# Side-chain substitutions in a nanobody directed at a bacterial DEAD/DEAH box helicase

The starting design was a 112-residue nanobody modelled against a segment of a bacterial DEAD/DEAH box helicase. All structures and outcomes described here were computed, and none was measured experimentally.

Target sequence: RAAFKSVTDGKQAAILVPTTILAFQHYKTFKDRLKDFPVTVDYVNRFKSAKEKKETLQKLSEGKIDIIVGTHGLLGKEVKFKDLGIMIID

Starting nanobody: EVQLVESGGGLVQAGGSLRLSCVASGIFFTLIFMAWYRQPPGNERDWVATIFRRRTWYADSVKGRFTVSRDNAKNTLYLQMNSLEPEDTATYYCWDILRGIWGQGTLVTVSS

A model of the two together, with the target as the first chain:
């Protein structure tokens, strides 16, 4: 199932996936494919510690992450984007 | 199932222009992170251009001559090629980076 959310001019993209393991797998794949481009990818799922999650969300709010991969937790109120342009629900 | 289909290739004289298209087929496909590659005859695929959101990157050999763009309403990625040189002769492929999907390619031949 692929669902598309409306796109704005924002720099950041969010990719929602149904499971924790799939979020990490997509992150690893994207990191490898993007290694030669100045594009930063990271992930948020429950395998990250509370400290690691907080650090990742701080970077996200500062615009330091271009692509964030995660589960439904990316829709939580504590998640702040600097410049969200698109959200893809996978 | 998602497929990428390139078109717009052909024979063109040096100094000419072509616009390549890459159409995504399938149910509502978003072209968020896309690239163009080319494979000159007898050679490996070389990177040409990448687009992510509003950011674009180009190989040095094509900067100023090629422009990548997309139209999300049409699920189409474009490569505008101007000031073509014989060295641009290649089969051009689009690549959906996030999905890892390649198109079938479209041949561009630039004659002197």
């Amino acid at each position: 199932r692929a669902a598309f959310k409306s796109v704005t001019d924002g720099k950041q993209a969010a990719i929602l996936v149904p499971t924790t393991i799939l979020a990490f797998q997509h992150y690893k794949t994207f990191k490898d494919r993007l290694k030669d481009f100045p594009v930063t990818v990271d992930y948020v799922n429950r395998f990250k510690s509370a400290k690691e999650k907080k650090e990742t969300l701080q970077k996200l709010s500062e615009g330091k992450i271009d692509i964030i991969v995660g589960t439904h937790g990316l829709l939580g109120k504590e998640v702040k984007f600097k410049d969200l342009g698109i959200m893809i629900i996978d | 199932e998602v497929q990428l289909v390139e078109s717009g290739g052909g024979l063109v004289q040096a100094g000419g222009s072509l616009r390549l298209s890459c159409v995504a087929s399938g149910i509502f496909f978003t072209l968020i992170f896309m690239a163009w590659y080319r494979q000159p005859p007898g050679n490996e695929r070389d990177w040409v251009a990448t687009i992510f959101r509003r950011r674009t990157w180009y190989a040095d050999s094509v900067k100023g001559r090629f422009t990548v763009s997309r139209d999300n309403a049409k699920n189409t990625l474009y490569l505008q090629m101007n000031s073509l040189e014989p060295e641009d002769t290649a089969t051009y492929y689009c690549w959906d980076i996030l999905r890892g999907i390649w198109g079938q390619g479209t041949l561009v031949t630039v004659s002197s």

Residues were numbered sequentially along each chain, not by an antibody convention. The binder's CDR1 lay against hydrophobic target residues, including Ile86 and Ile88. CDR2 reached the loops around target Asp9, Pro38 and Asp66, and CDR3 met the helix bearing target Phe30 and Arg33. Each variant was made from, and compared with, the baseline, the best design up to that point.

## 1. Isoleucine 32 to phenylalanine

According to the prediction, changing isoleucine 32 to phenylalanine made the binder worse at holding the target. In CDR1, Ile32 had packed against target Ile86 and Ile88. The variant could not be placed reliably, so its contacts offered no explanation.

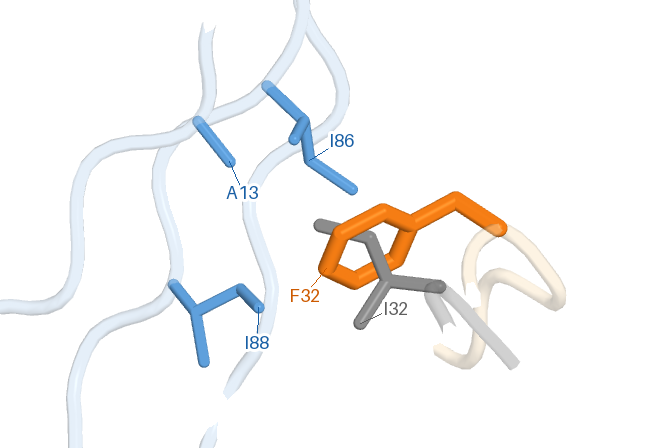
Isoleucine 32 to phenylalanine near target Ala13, Ile86 and Ile88, with the old side chain gray, the new one orange and target residues blue. Dashes in these pictures mark polar contacts in a single prediction; the description keeps to bonds found in a majority of the models.

## 2. Leucine 98 to alanine

Changing leucine 98 to alanine was a probable impairment. This CDR3 leucine had rested on target Phe30, with its backbone hydrogen-bonded to target Arg33. No dependable binding geometry emerged, perhaps because a methyl group was too short to cover Phe30.

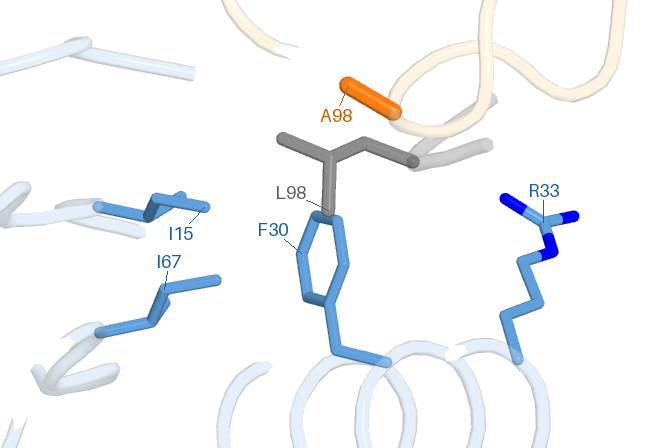
Leucine 98 to alanine, with target Ile15, Phe30, Arg33 and Ile67.

## 3. Isoleucine 32 to phenylalanine and arginine 53 to isoleucine

Modelling isoleucine 32 to phenylalanine together with arginine 53 to isoleucine suggested better binding. Arg53, in CDR2, had hydrogen-bonded to the backbone of target Thr8, Gly10 and Gly85. Ile53 instead packed against target Lys11, Gln12 and Ile86, while Phe32 touched Ile86 but not Ile88.

Since Phe32 alone had been unfavorable, the gain seemed to depend on Ile53, by itself or in combination. Both substitutions entered the baseline.

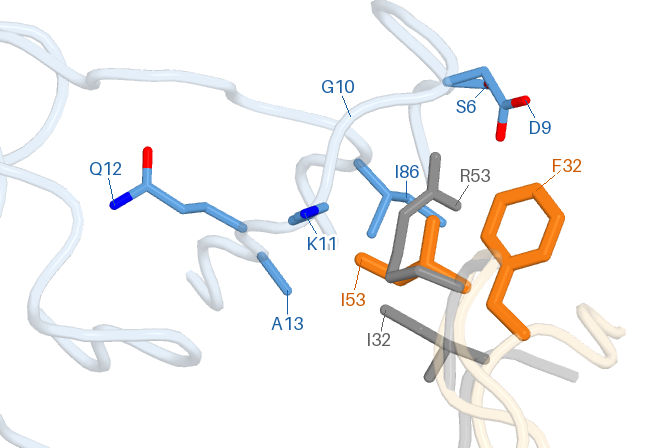
Arginine 53 to isoleucine and isoleucine 32 to phenylalanine, with target Lys11, Gln12, Ala13 and Ile86.

## 4. Isoleucine 53 to phenylalanine and leucine 98 to isoleucine

For isoleucine 53 to phenylalanine with leucine 98 to isoleucine, the model indicated improved binding. Phe53 kept its predecessor's contacts and extended to target Gly10, Ala13 and Gly85, as might suit a flat ring lying along exposed backbone. Ile98 preserved the leucine's interactions, and binder Phe32 gained target Ala13 and Ile88. Both substitutions were retained, although their contributions could not be separated.

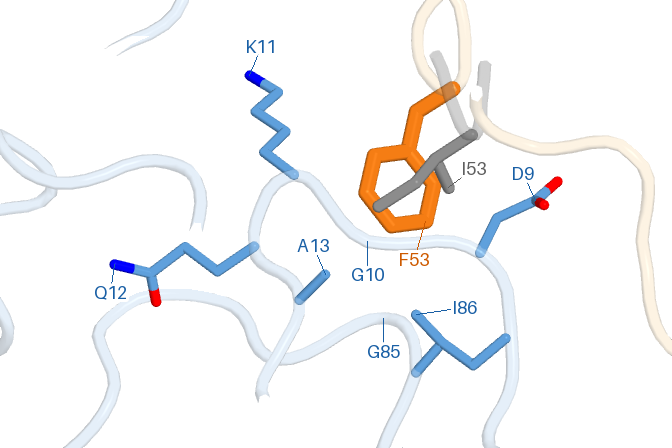
Isoleucine 53 to phenylalanine, with target Gly10, Lys11, Gln12, Ala13, Gly85 and Ile86.

## 5. Phenylalanine 33 to leucine

The phenylalanine 33 to leucine variant showed improved predicted binding and became the baseline. The CDR1 ring had touched target Leu34, Val39 and Ile67, whereas leucine reached only Leu34. However, binder Tyr37 gained a hydrogen bond to target Asp36, binder Trp47 packed against that aspartate, and binder Ile97 reached target Leu34. The smaller side chain may have let its neighbors settle closer.

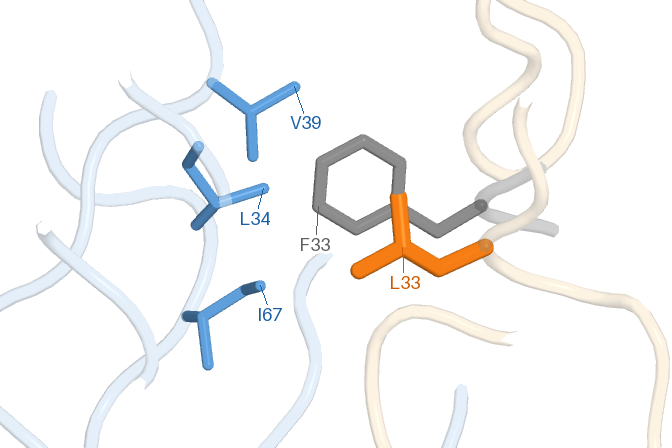
Phenylalanine 33 to leucine, with target Leu34, Val39 and Ile67.

## 6. Tryptophan 57 to phenylalanine

Changing tryptophan 57 to phenylalanine was predicted to make the binder better at holding the target, and it was carried forward. Both rings at this CDR2 position packed on target Pro38 and Val39, so the contacts did not explain the gain.

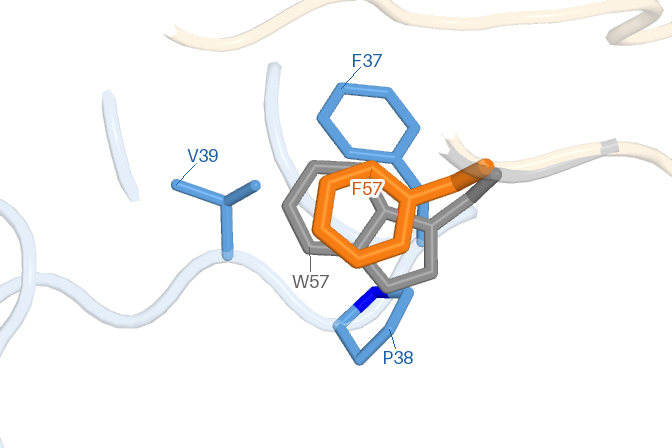
Tryptophan 57 to phenylalanine, with target Phe37, Pro38 and Val39.

## 7. Phenylalanine 52 to glutamate and isoleucine 98 to glutamine

Phenylalanine 52 to glutamate, paired with isoleucine 98 to glutamine, probably caused a large impairment. Phe52, in CDR2, had lain against target Val39, Asp66 and Ile67, and Ile98 against target Phe30. The variant had no trustworthy placement. Both substitutions put polar groups at hydrophobic contacts, and glutamate might also have repelled Asp66, but neither was tested alone.

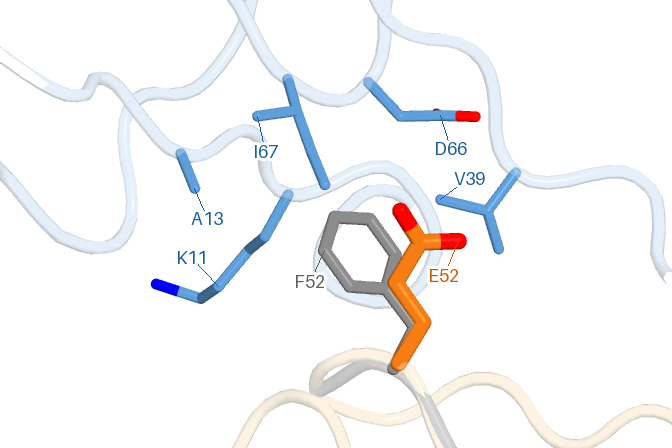
Phenylalanine 52 to glutamate, laid onto the earlier design's pose, with target Val39, Asp66 and Ile67.

## 8. Phenylalanine 52 to arginine and phenylalanine 53 to glutamine

The calculation for phenylalanine 52 to arginine with phenylalanine 53 to glutamine suggested much poorer binding, and left the binder's position uncertain. Arginine could in principle have paired with target Asp66. Any such benefit was apparently outweighed by removing the adjacent rings that covered target Val39, Ile67 and Ile86.

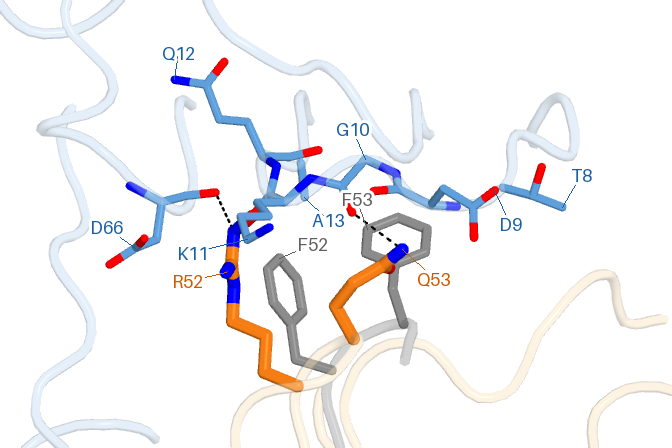
Phenylalanine 52 to arginine and phenylalanine 53 to glutamine, with target Lys11, Gln12, Ala13 and Asp66.

## 9. Arginine 55 to lysine and arginine 99 to phenylalanine

For arginine 55 to lysine with arginine 99 to phenylalanine, the model indicated impaired binding. In CDR2, Lys55 kept the salt bridge to target Asp66 but lost target Asp9. In CDR3, Arg99 had only grazed target Arg33, whereas Phe99 packed on target Phe4. The binder shifted, drawing its Phe32 off target Ala13 and Ile88, so the new contact may have cost established packing.

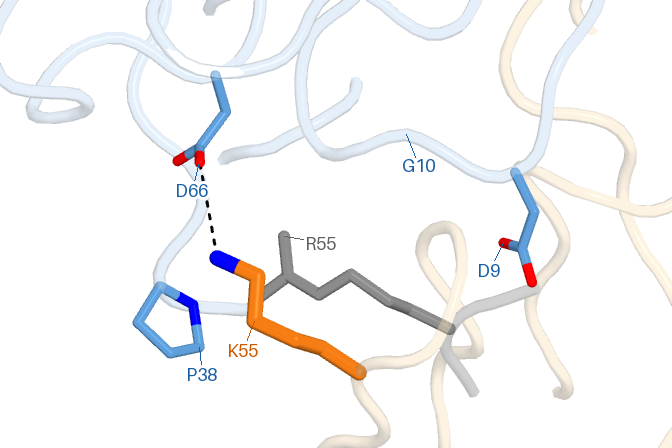
Arginine 55 to lysine, with target Asp9, Gly10, Pro38 and Asp66.

## 10. Phenylalanine 32 to proline and phenylalanine 53 to tyrosine

The variant combining phenylalanine 32 to proline and phenylalanine 53 to tyrosine showed greatly reduced predicted binding. Pro32 merely brushed target Ile86, abandoning Ala13 and Ile88. Tyr53 hydrogen-bonded to the backbone of target Gln12 and Ile86 but no longer packed on Ile86. Lost hydrophobic cover was a plausible cause, though neither substitution could be singled out.

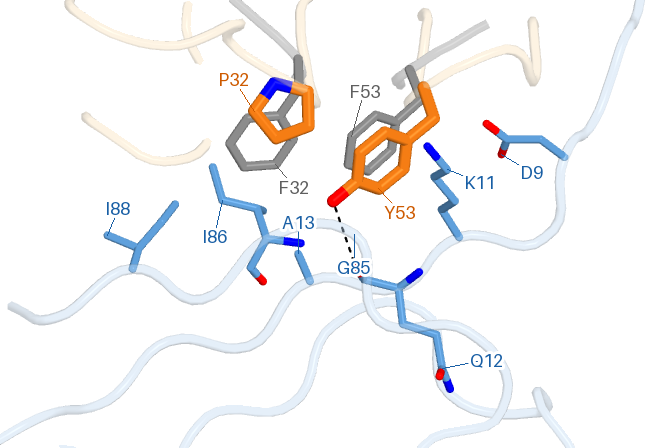
Phenylalanine 53 to tyrosine and phenylalanine 32 to proline, with target Gln12, Ala13, Ile86 and Ile88.

## 11. Phenylalanine 57 to leucine

According to the prediction, phenylalanine 57 to leucine made the binder far worse at holding the target. Leucine kept target Pro38 but lost Val39, and binder Trp47 left target Asp36. Tryptophan and phenylalanine had each spanned Pro38 and Val39, suggesting that this surface needed an aromatic face.

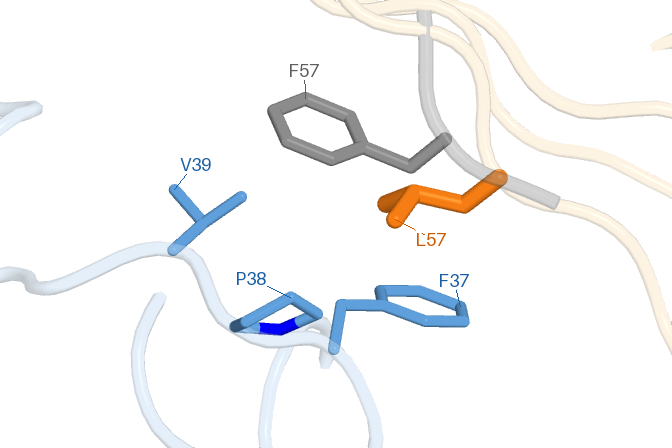
Phenylalanine 57 to leucine, with target Phe37, Pro38 and Val39.

## 12. Tryptophan 95 to aspartate

Changing tryptophan 95 to aspartate was probably a severe impairment. The CDR3 indole had packed against target Arg33, an arrangement that can allow cation–π attraction. Aspartate formed a salt bridge instead, while binder Tyr37 and Trp47 lost target Asp36. The charge pair seemed a poor substitute for the ring's broad surface.

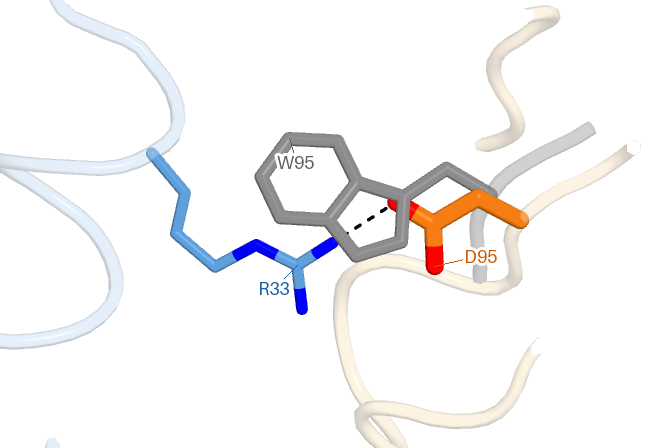
Tryptophan 95 to aspartate, with target Arg33.

## 13. Threonine 50 to glutamate and phenylalanine 57 to leucine

Modelling threonine 50 to glutamate with phenylalanine 57 to leucine suggested far poorer binding. Thr50, in CDR2, had packed on target Phe37, an unpromising partner for a carboxylate. Leu57 was already strongly unfavorable alone, but the pair also lacked a reliable placement, hinting at a further cost from glutamate.

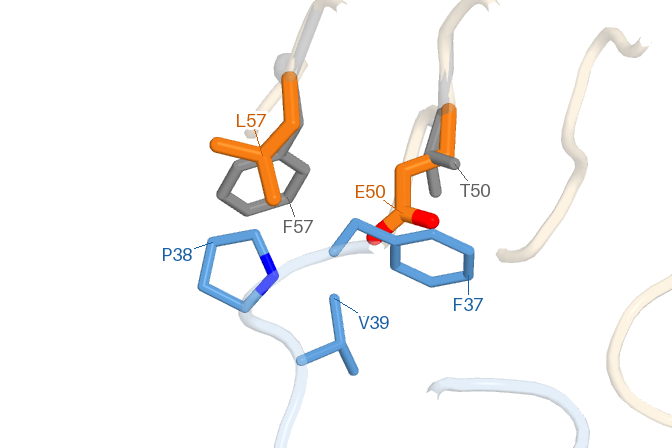
Phenylalanine 57 to leucine and threonine 50 to glutamate, laid onto the earlier design's pose, with target Phe37, Pro38 and Val39.

## 14. Phenylalanine 53 to glutamine

For phenylalanine 53 to glutamine alone, the model indicated impaired binding. A hydrogen bond to the backbone of target Gly10 replaced packing on Lys11, Gln12, Gly85 and Ile86, apparently an unequal exchange. The loss was smaller than in variant 8, implying that Arg52 had added to the damage there.

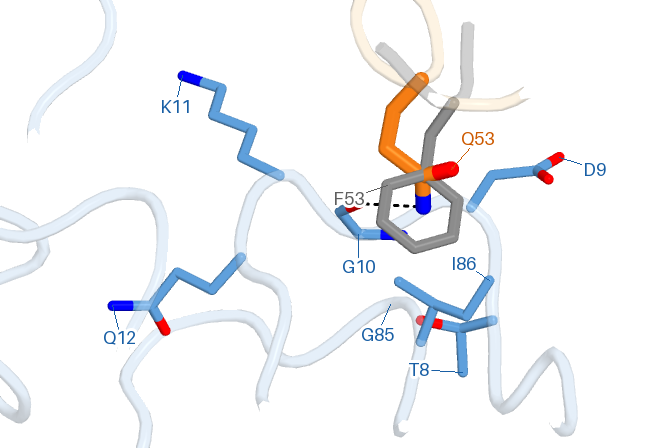
Phenylalanine 53 to glutamine, with target Gly10, Lys11, Gln12, Gly85 and Ile86.

## 15. Phenylalanine 29 to methionine

The phenylalanine 29 to methionine variant showed essentially unchanged predicted binding and was not retained. In CDR1, Phe29 had packed on target Ile86 and Ile88, whereas methionine only skimmed Ile86. Binder Phe32 covered the same isoleucines, which may have made this ring dispensable.

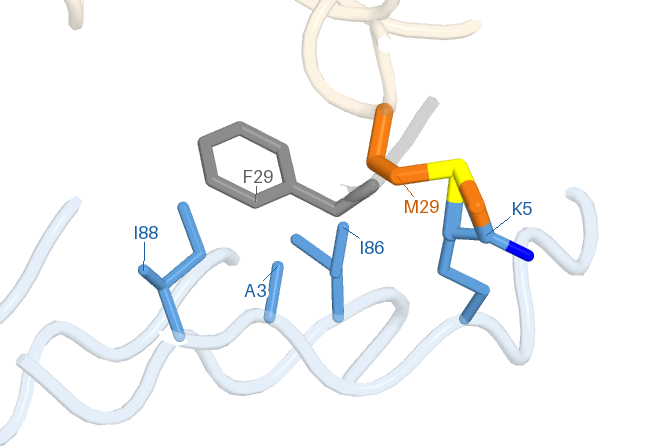
Phenylalanine 29 to methionine, with target Ala3, Lys5, Ile86 and Ile88.

## 16. Threonine 50 to aspartate

Changing threonine 50 to aspartate was predicted to make the binder much worse at holding the target. No convincing complex was obtained. As with glutamate, burying a negative charge against target Phe37 was a likely cost.

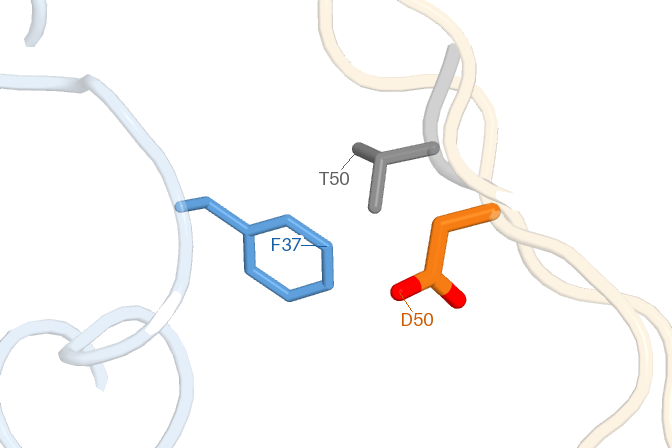
Threonine 50 to aspartate, with target Phe37.

## 17. Arginine 54 to histidine

Changing arginine 54 to histidine probably made little difference to binding, and the baseline stood. Arg54, in CDR2, had formed a salt bridge with target Asp9 in the starting design but now only grazed Thr8 and Asp9. Histidine made no persistent contact, consistent with a peripheral position.

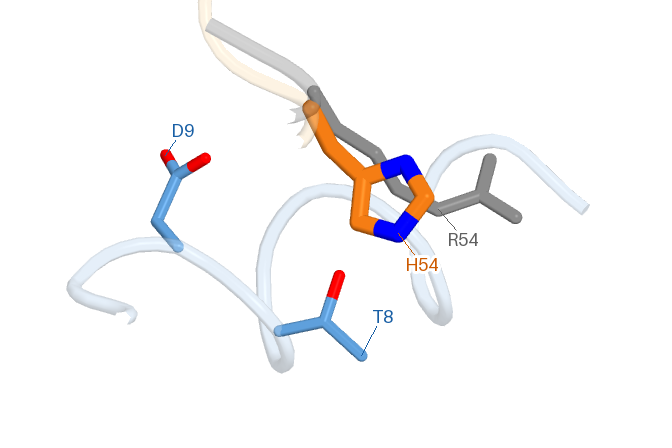
Arginine 54 to histidine, with target Thr8 and Asp9.

## 18. Phenylalanine 52 to tyrosine

Modelling phenylalanine 52 to tyrosine suggested roughly unchanged binding, and it was not adopted. Tyrosine preserved the packing on target Val39, Asp66 and Ile67 and added hydrogen bonds to the backbone of Lys11 and Asp66. These may only have repaid the cost of removing water from the hydroxyl.

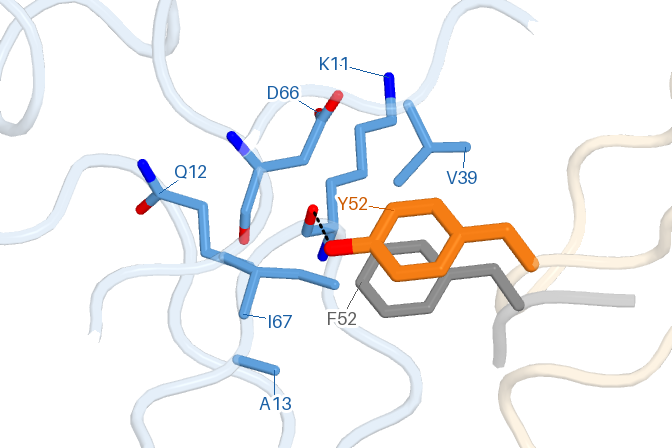
Phenylalanine 52 to tyrosine, with target Lys11, Val39, Asp66 and Ile67.

## The resulting design and the preferences of the target

The best design was variant 6, carrying Phe32, Leu33, Phe53, Phe57 and Ile98. It was predicted to bind far better than the start, with a confidently modelled interface.

Final nanobody: EVQLVESGGGLVQAGGSLRLSCVASGIFFTLFLMAWYRQPPGNERDWVATIFFRRTFYADSVKGRFTVSRDNAKNTLYLQMNSLEPEDTATYYCWDIIRGIWGQGTLVTVSS

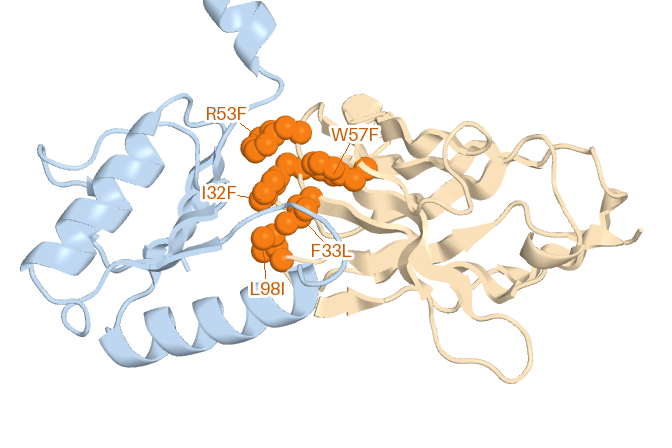
The final complex, with the target pale blue, the binder pale orange and side chains that differ from the start as orange spheres.

The predictions favored a largely hydrophobic binding face. In CDR2, this meant phenylalanine or tyrosine at 52 against target Val39 and Ile67, phenylalanine at 53 along target Lys11, Gln12 and Ile86, and phenylalanine at 57 across target Pro38 and Val39. Uncharged Thr50 suited target Phe37, and Arg55 paired with target Asp66.

In CDR1, Phe32 covered target Ala13, Ile86 and Ile88, although it was favored only once Arg53 had been replaced, and leucine was preferred to phenylalanine at 33. In CDR3, the models favored tryptophan at 95 against target Arg33 and leucine or isoleucine at 98 against target Phe30. Positions 29 and 54 tolerated the substitutions tried.

The predictions disfavored acidic residues at 50 and 95, charged replacements at 52 (tested only in pairs), and smaller side chains such as leucine at 57 or alanine at 98. New hydrogen bonds or salt bridges did not compensate for giving up ring packing.